Designing a minibinder for a lipocalin-like protein

The surface this binder covers is mostly beta sheet, with an exposed strand edge, a patch of aromatic side chains and several charged groups nearby. It belongs to a lipocalin-like domain-containing protein from unclassified Desulfobacterales. All structures and binding effects described here come from computation, and none has been measured.

Target sequence: MKTFKIALFLVLMTILQTGCGTMNNAPGGNVPEDIRRVFVGMWEGEYVDHEGNLLRTWMQNRSEDGTYTIVFFHHTEEGIYKSTQKGKWWIDRHRFYEIAPDVMEEPEIYRFEILSENEIRFRSIVKDYEFIDRRIQDCHDVETI

Starting binder, 63 residues: MREYELKFDNILFYVYIDDSGAEMTAGSSTFEFARKGKKKSDDDILAFLRDLLGNGIFSRAPP

At the start, the binder's fourth strand pairs with the target's backbone at K82 and T84, while its C-terminal tail stretches toward the target's W58 and Y129. Each design adds mutations to the best design so far and is compared with it.

Is S29A likely to be harmful to binding? Result: No, it is predicted to be beneficial, and it is kept. In the fourth strand, serine touches the target's Q85 and V103, while alanine touches only V103. A methyl group may suit that greasy neighbor better than a hydroxyl does. The backbone of binder F58 also gains a hydrogen bond to target Q85.

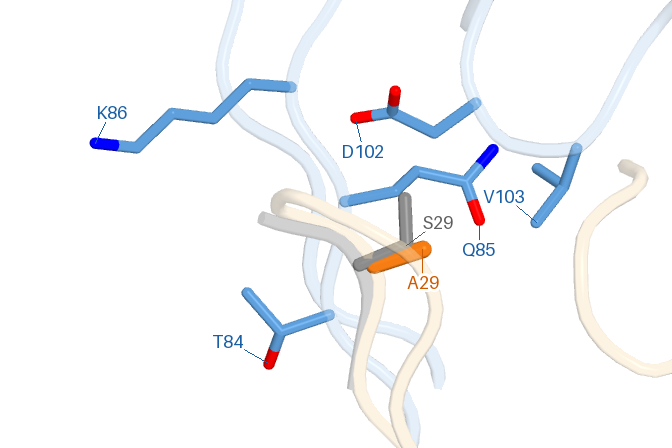
S29A beside target Q85 and V103, with the old side chain gray, the new one orange and target residues blue. The close-ups each come from a single predicted structure, whose polar contacts are dashed; the text follows the consensus of the predictions, so the two can differ.

Could I11L, I57V and R60K together boost predicted affinity for the target? Result: No, they are expected to reduce it. Position 11 in the second strand still touches target V103, and position 57 in the tail keeps its bonds to target H74 and S83. At position 60, arginine forms salt bridges with the target's E98 and D133, but lysine reaches only E98. That loss is a plausible cause, though the three mutations cannot be separated.

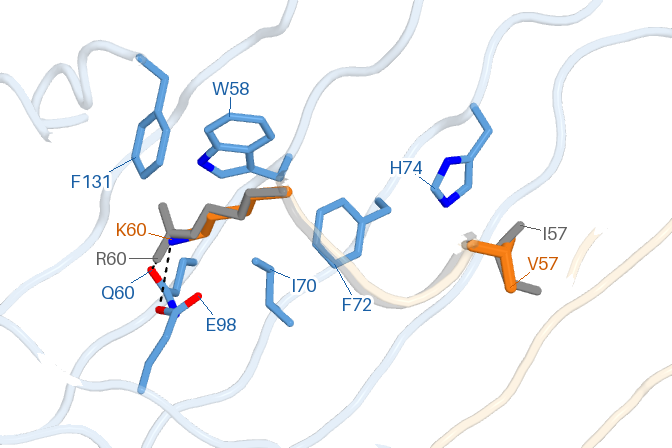
R60K and I57V with target W58, F72, H74 and E98.

Does F31Y improve modelled binding? Result: No, predicted binding gets worse. Both rings rest against the target's Y81 and S83 from the fourth strand, so the contacts do not explain the drop. The added hydroxyl may be costly to bury without a partner.

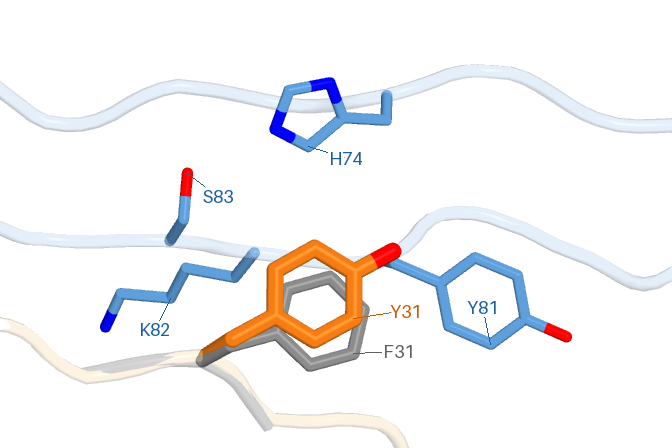
F31Y with target H74, Y81 and S83.

Are F33M, I57A and A61E likely to be harmful to binding? Result: No, they are predicted to be beneficial, and all are carried forward. Methionine keeps the fourth strand's contact with target Y81. Alanine 57 stops packing against target H74 but retains its backbone bonds. Further along the tail, position 61 trades target R56 and Y129 for contact with K127, a hydrogen bond to S124 and a backbone bond to Y110. These may outweigh having target E108, another acid, close by, but no single mutation can be credited.

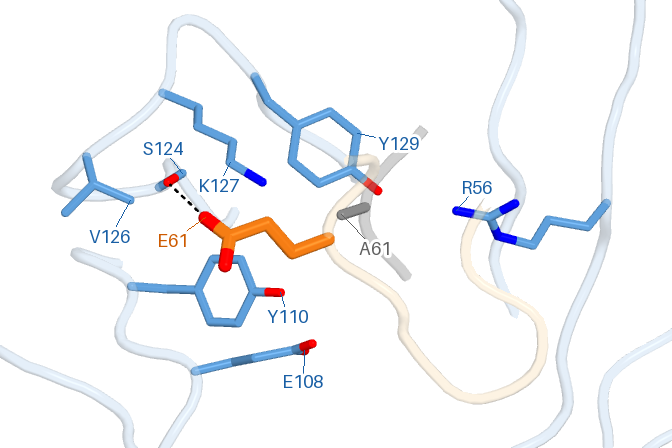
A61E with target E108, Y110, S124 and K127.

Could G54A boost computed affinity? Result: No, predicted binding stays level, so glycine remains. Alanine generally suits a helix, but neither residue at this helical position makes lasting contact with the target.

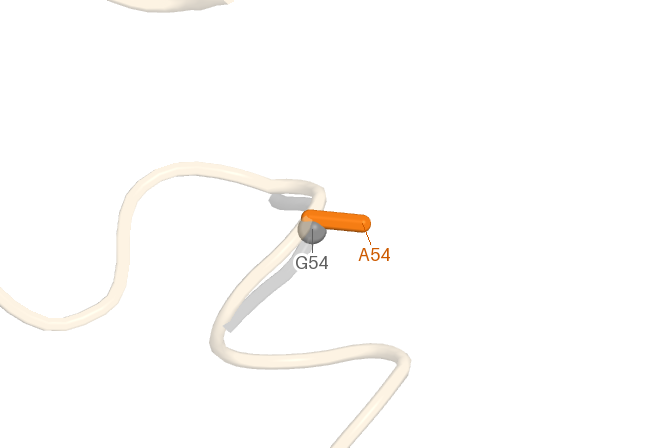
G54A, with no target residue near enough to draw.

Do F31E, K40R and F48W improve modelled binding? Result: No, the prediction is far worse. Arginine in the loop preserves the salt bridge to target E78, and tryptophan in the helix still meets target Y81. Glutamate 31, however, loses the ring's packing against target H74 and Y81. A charge in that nonpolar slot is the leading suspect, although it is not tested alone.

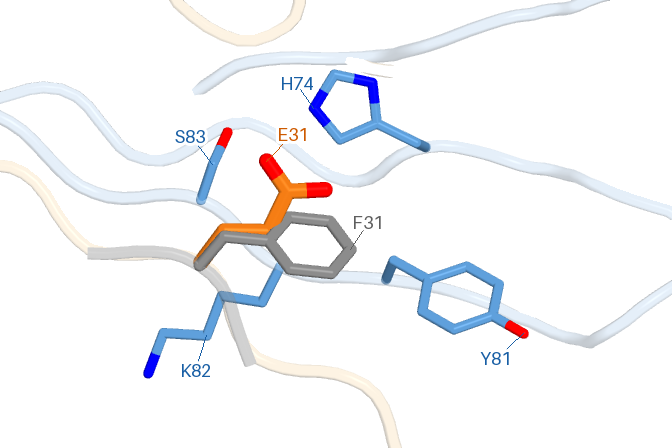
F31E with target H74, Y81 and S83.

Are D9G and R60H likely to be harmful to binding? Result: Yes, they are predicted to be harmful. Binder loop residue D9 only grazes target E105, and glycine loses that touch. Histidine 60 still lies against the target's W58, I70, F72 and F131, but a hydrogen bond to E98 replaces the salt bridges to E98 and D133. Being shorter and mostly uncharged, it is probably a poor substitute for arginine.

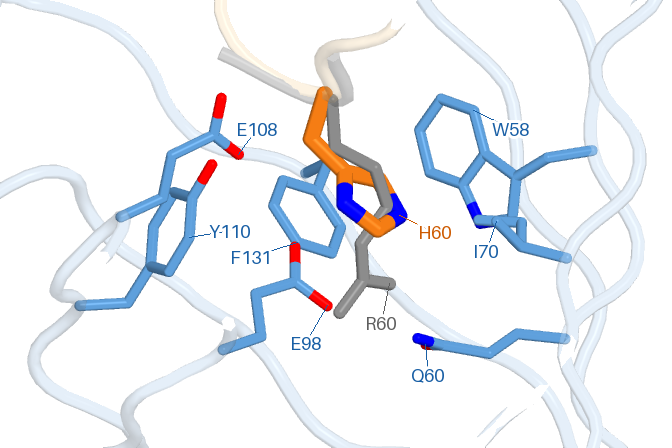
R60H with target W58, I70, E98 and F131.

Could K40Y boost computed affinity? Result: No, predicted binding falls sharply. This loop lysine forms a salt bridge with target E78, whereas tyrosine finds no stable partner. The size of the drop suggests that the charge pair is an important anchor.

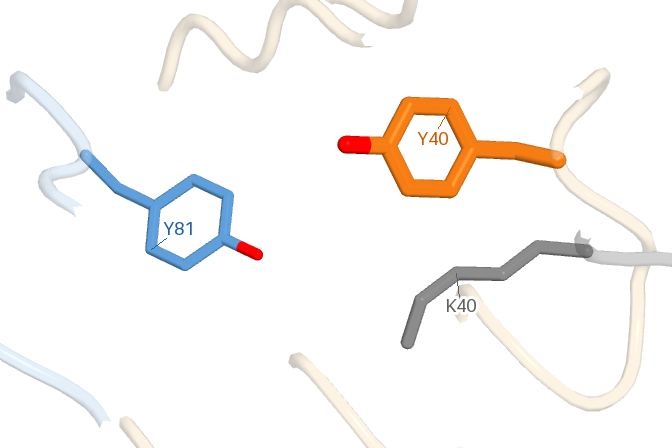
K40Y near target Y81, with the old binder laid onto the new pose.

Do I11E, A29V and S59Q improve modelled binding? Result: No, predicted binding is much worse. Glutamate 11 gives up packing on target V103 and brushes D102, a like charge. Glutamine 59 in the tail loses serine's hydrogen bond to target E108. Valine 29 adds contact with target V103, but its bulk may crowd binder F58, which loses its packing against target T84 and Q85. Any of these could contribute.

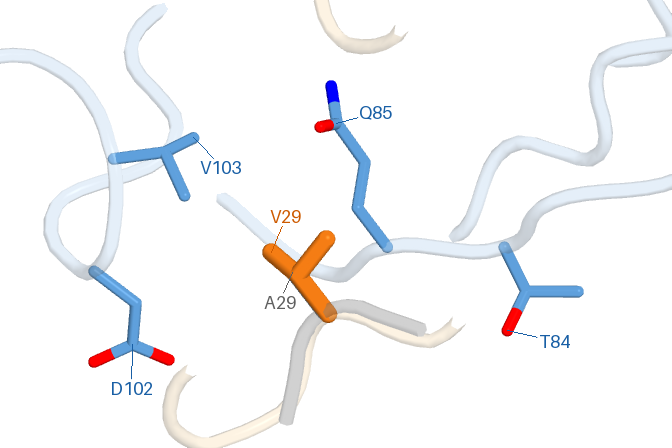
A29V with target T84, Q85 and V103.

Is F31L likely to be harmful to binding? Result: No, it is expected to be neutral, and phenylalanine stays. Leucine keeps contact with target S83 while losing H74 and Y81. Since tyrosine and the glutamate-containing design both fare worse, being nonpolar may matter more here than being aromatic.

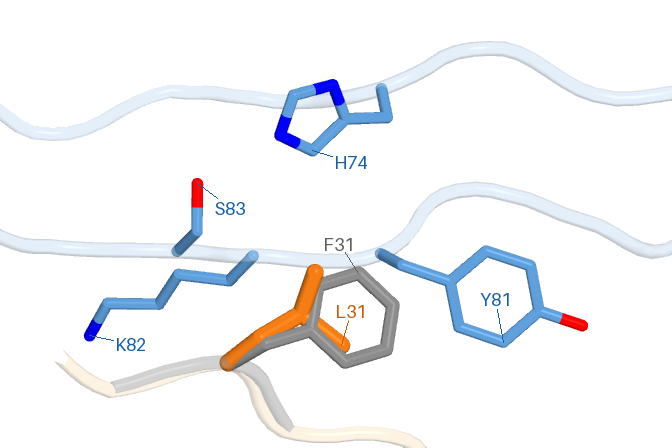
F31L with target H74, Y81 and S83.

Could S28T, L52P and P63G boost computed affinity? Result: No, they are predicted to reduce it greatly, and no reliable bound arrangement emerges. Beforehand, binder loop residue S28 hydrogen-bonds to target D102, while L52 and the terminal P63 only skim target H74 and K127, respectively. Proline at 52 could break the helix, but without a trustworthy structure that is conjecture.

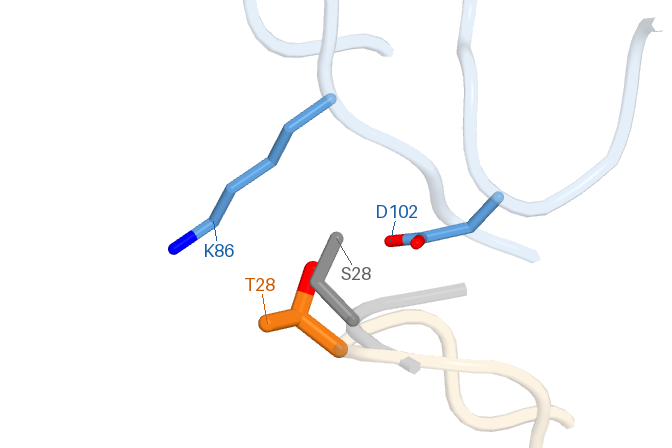
S28T by target K86 and D102, with the variant laid onto the earlier design's pose.

Does R60Q improve modelled binding? Result: No, it makes predicted binding far worse. Glutamine keeps the packing against the target's W58, I70, F72 and F131 and hydrogen-bonds to the target's Q60 and E98, yet forms no salt bridge. This lone mutation suggests that packing and neutral hydrogen bonds cannot replace arginine's charge. Like lysine and histidine, glutamine misses target D133.

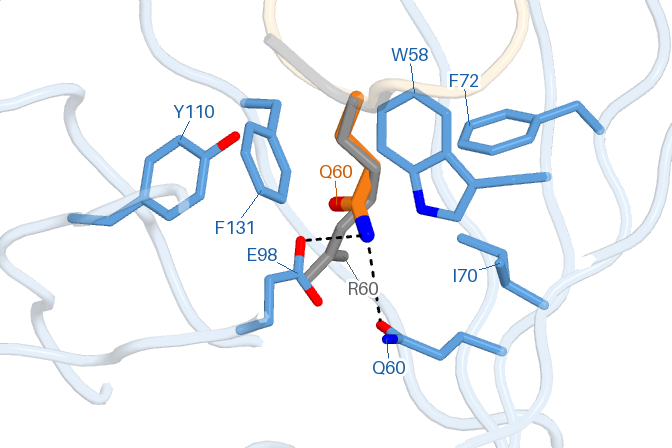
R60Q with target W58, Q60, F72 and E98.

Is F58M likely to be harmful to binding? Result: Yes, it is predicted to be harmful. In the tail, phenylalanine spreads across the target's S83, T84, Q85 and V103, while methionine packs only against V103. Neighboring binder A57 also loses its backbone bonds to target H74 and S83, so the rigid ring may help seat the tail.

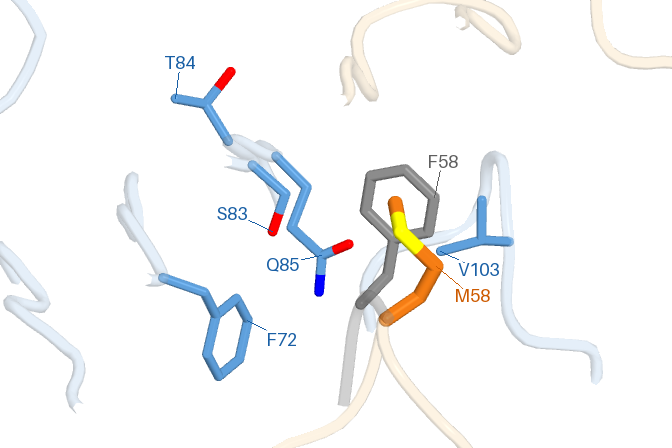
F58M with target S83, T84, Q85 and V103.

Could A26S boost computed affinity? Result: No, binding is expected to stay level, and alanine is retained. In the third strand, alanine sits at the fringe of target D102 and V103. Serine adds a hydrogen bond to the D102 backbone, which may simply replace one to water.

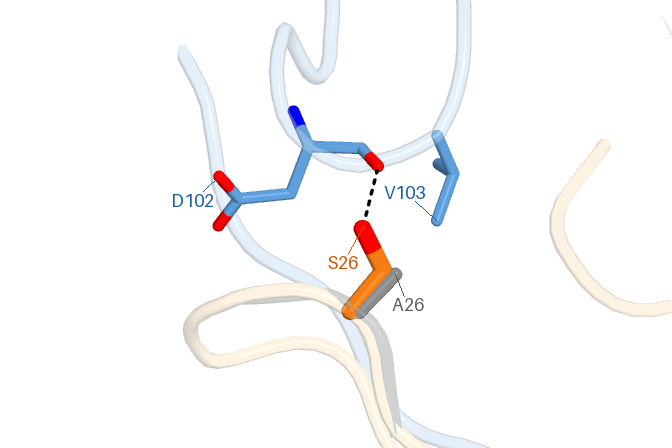
A26S with target D102 and V103.

Does F58A improve modelled binding? Result: No, the prediction is far worse. Alanine touches only target V103, and the backbone bond to target Q85 disappears. Binder F31 also loses target H74 and Y81. The decline from phenylalanine through methionine to alanine suggests that this site needs a large side chain to fill it.

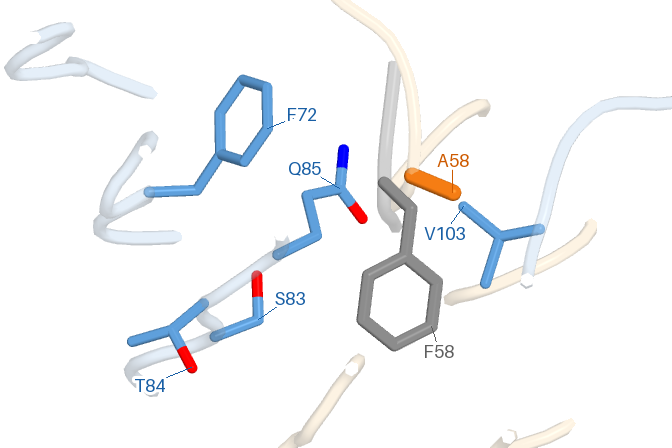
F58A with target S83, T84, Q85 and V103.

Are F48N and P62V likely to be harmful to binding? Result: Yes, they are expected to be harmful. In the helix, asparagine exchanges packing against target Y81 for a hydrogen bond to it. Near the tail's end, valine keeps proline's contacts with target Y47, K127 and Y129 but lacks its rigidity. Either lost packing or a looser tail could be responsible.

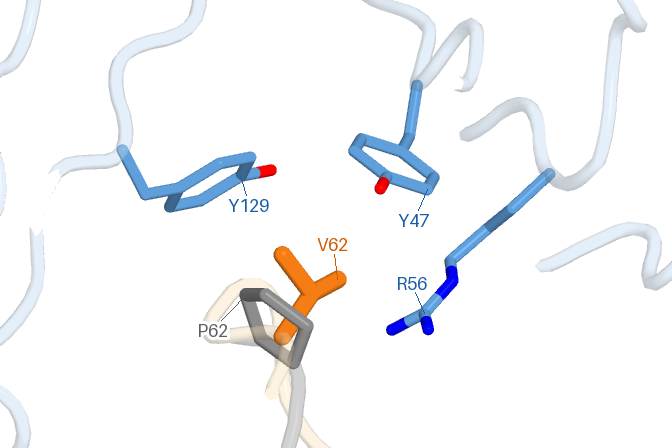
P62V with target Y47, R56 and Y129.

Could F48K and L52N boost computed affinity? Result: Yes, they are predicted to boost binding, and both are kept. Lysine 48 still lies against target Y81, as its long carbon chain allows, and adds a salt bridge to target E78. Position 52, in the same helix, merely shifts from grazing target H74 to grazing Y81. The new charge pair is the likelier explanation, though the mutations arrive together.

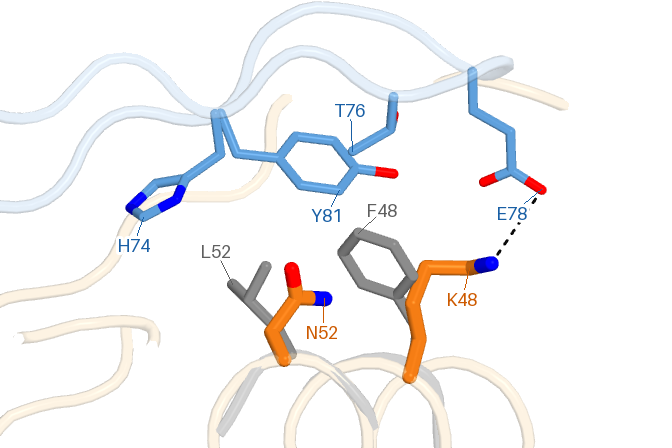
F48K and L52N with target H74, E78 and Y81.

Does D9K improve modelled binding? Result: No, it is predicted to be roughly neutral and is not adopted. Reversing the charge near target E105 might seem attractive, but both loop side chains hardly reach it, and no salt bridge forms.

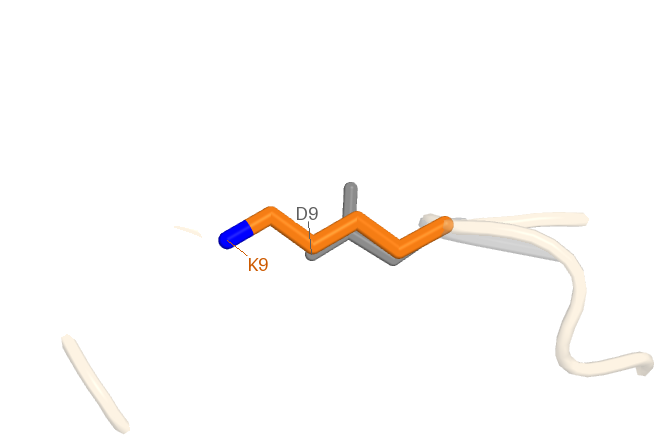
D9K, with no target residue near enough to draw.

Is F13Y likely to be harmful to binding? Result: No, it is expected to be neutral, so phenylalanine stays. Either ring in the second strand rests on target V103. Unlike at position 31, the hydroxyl is tolerated, perhaps because it can face water.

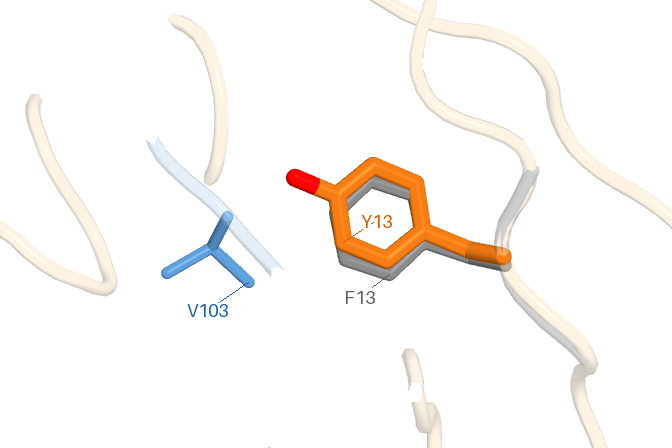
F13Y with target V103.

The best design overall carries S29A, F33M, F48K, L52N, I57A and A61E. Its predicted binding is far better than the starting design's, and its interface is modelled with confidence.

Final sequence: MREYELKFDNILFYVYIDDSGAEMTAGSATFEMARKGKKKSDDDILAKLRDNLGNGAFSREPP

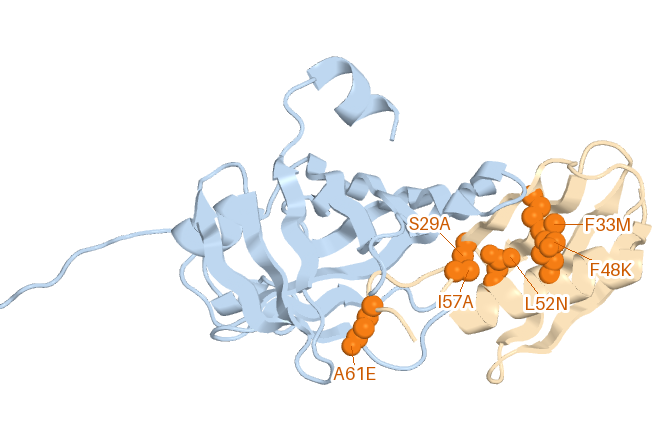
The final complex, with the target pale blue, the binder pale orange and the side chains that differ from the start as orange spheres.

The predictions favor a binder that pairs its fourth strand with the target's K82 and T84 and anchors its tail with two large side chains. One is arginine at 60, lying against the target's aromatic patch and reaching both E98 and D133. The other is phenylalanine at 58, covering target S83, Q85 and V103. Target E78 favors positive partners: lysine at 40 and, on less direct evidence, at 48.

Around these anchors, the predictions favor alanine at 29, phenylalanine or leucine at 31, and hydrophobic residues or aromatic rings at 11 and 13 against target V103. Glutamate at 61, methionine at 33, alanine at 57 and asparagine at 52 belong to improved designs, though their separate contributions are unknown. The predictions argue against removing the charge at 40 or 60, shrinking 58, putting polar groups at 31 and, more tentatively, placing proline in the helix. Substitutions tried alone at the margins, at 9, 26 and 54, make little predicted difference.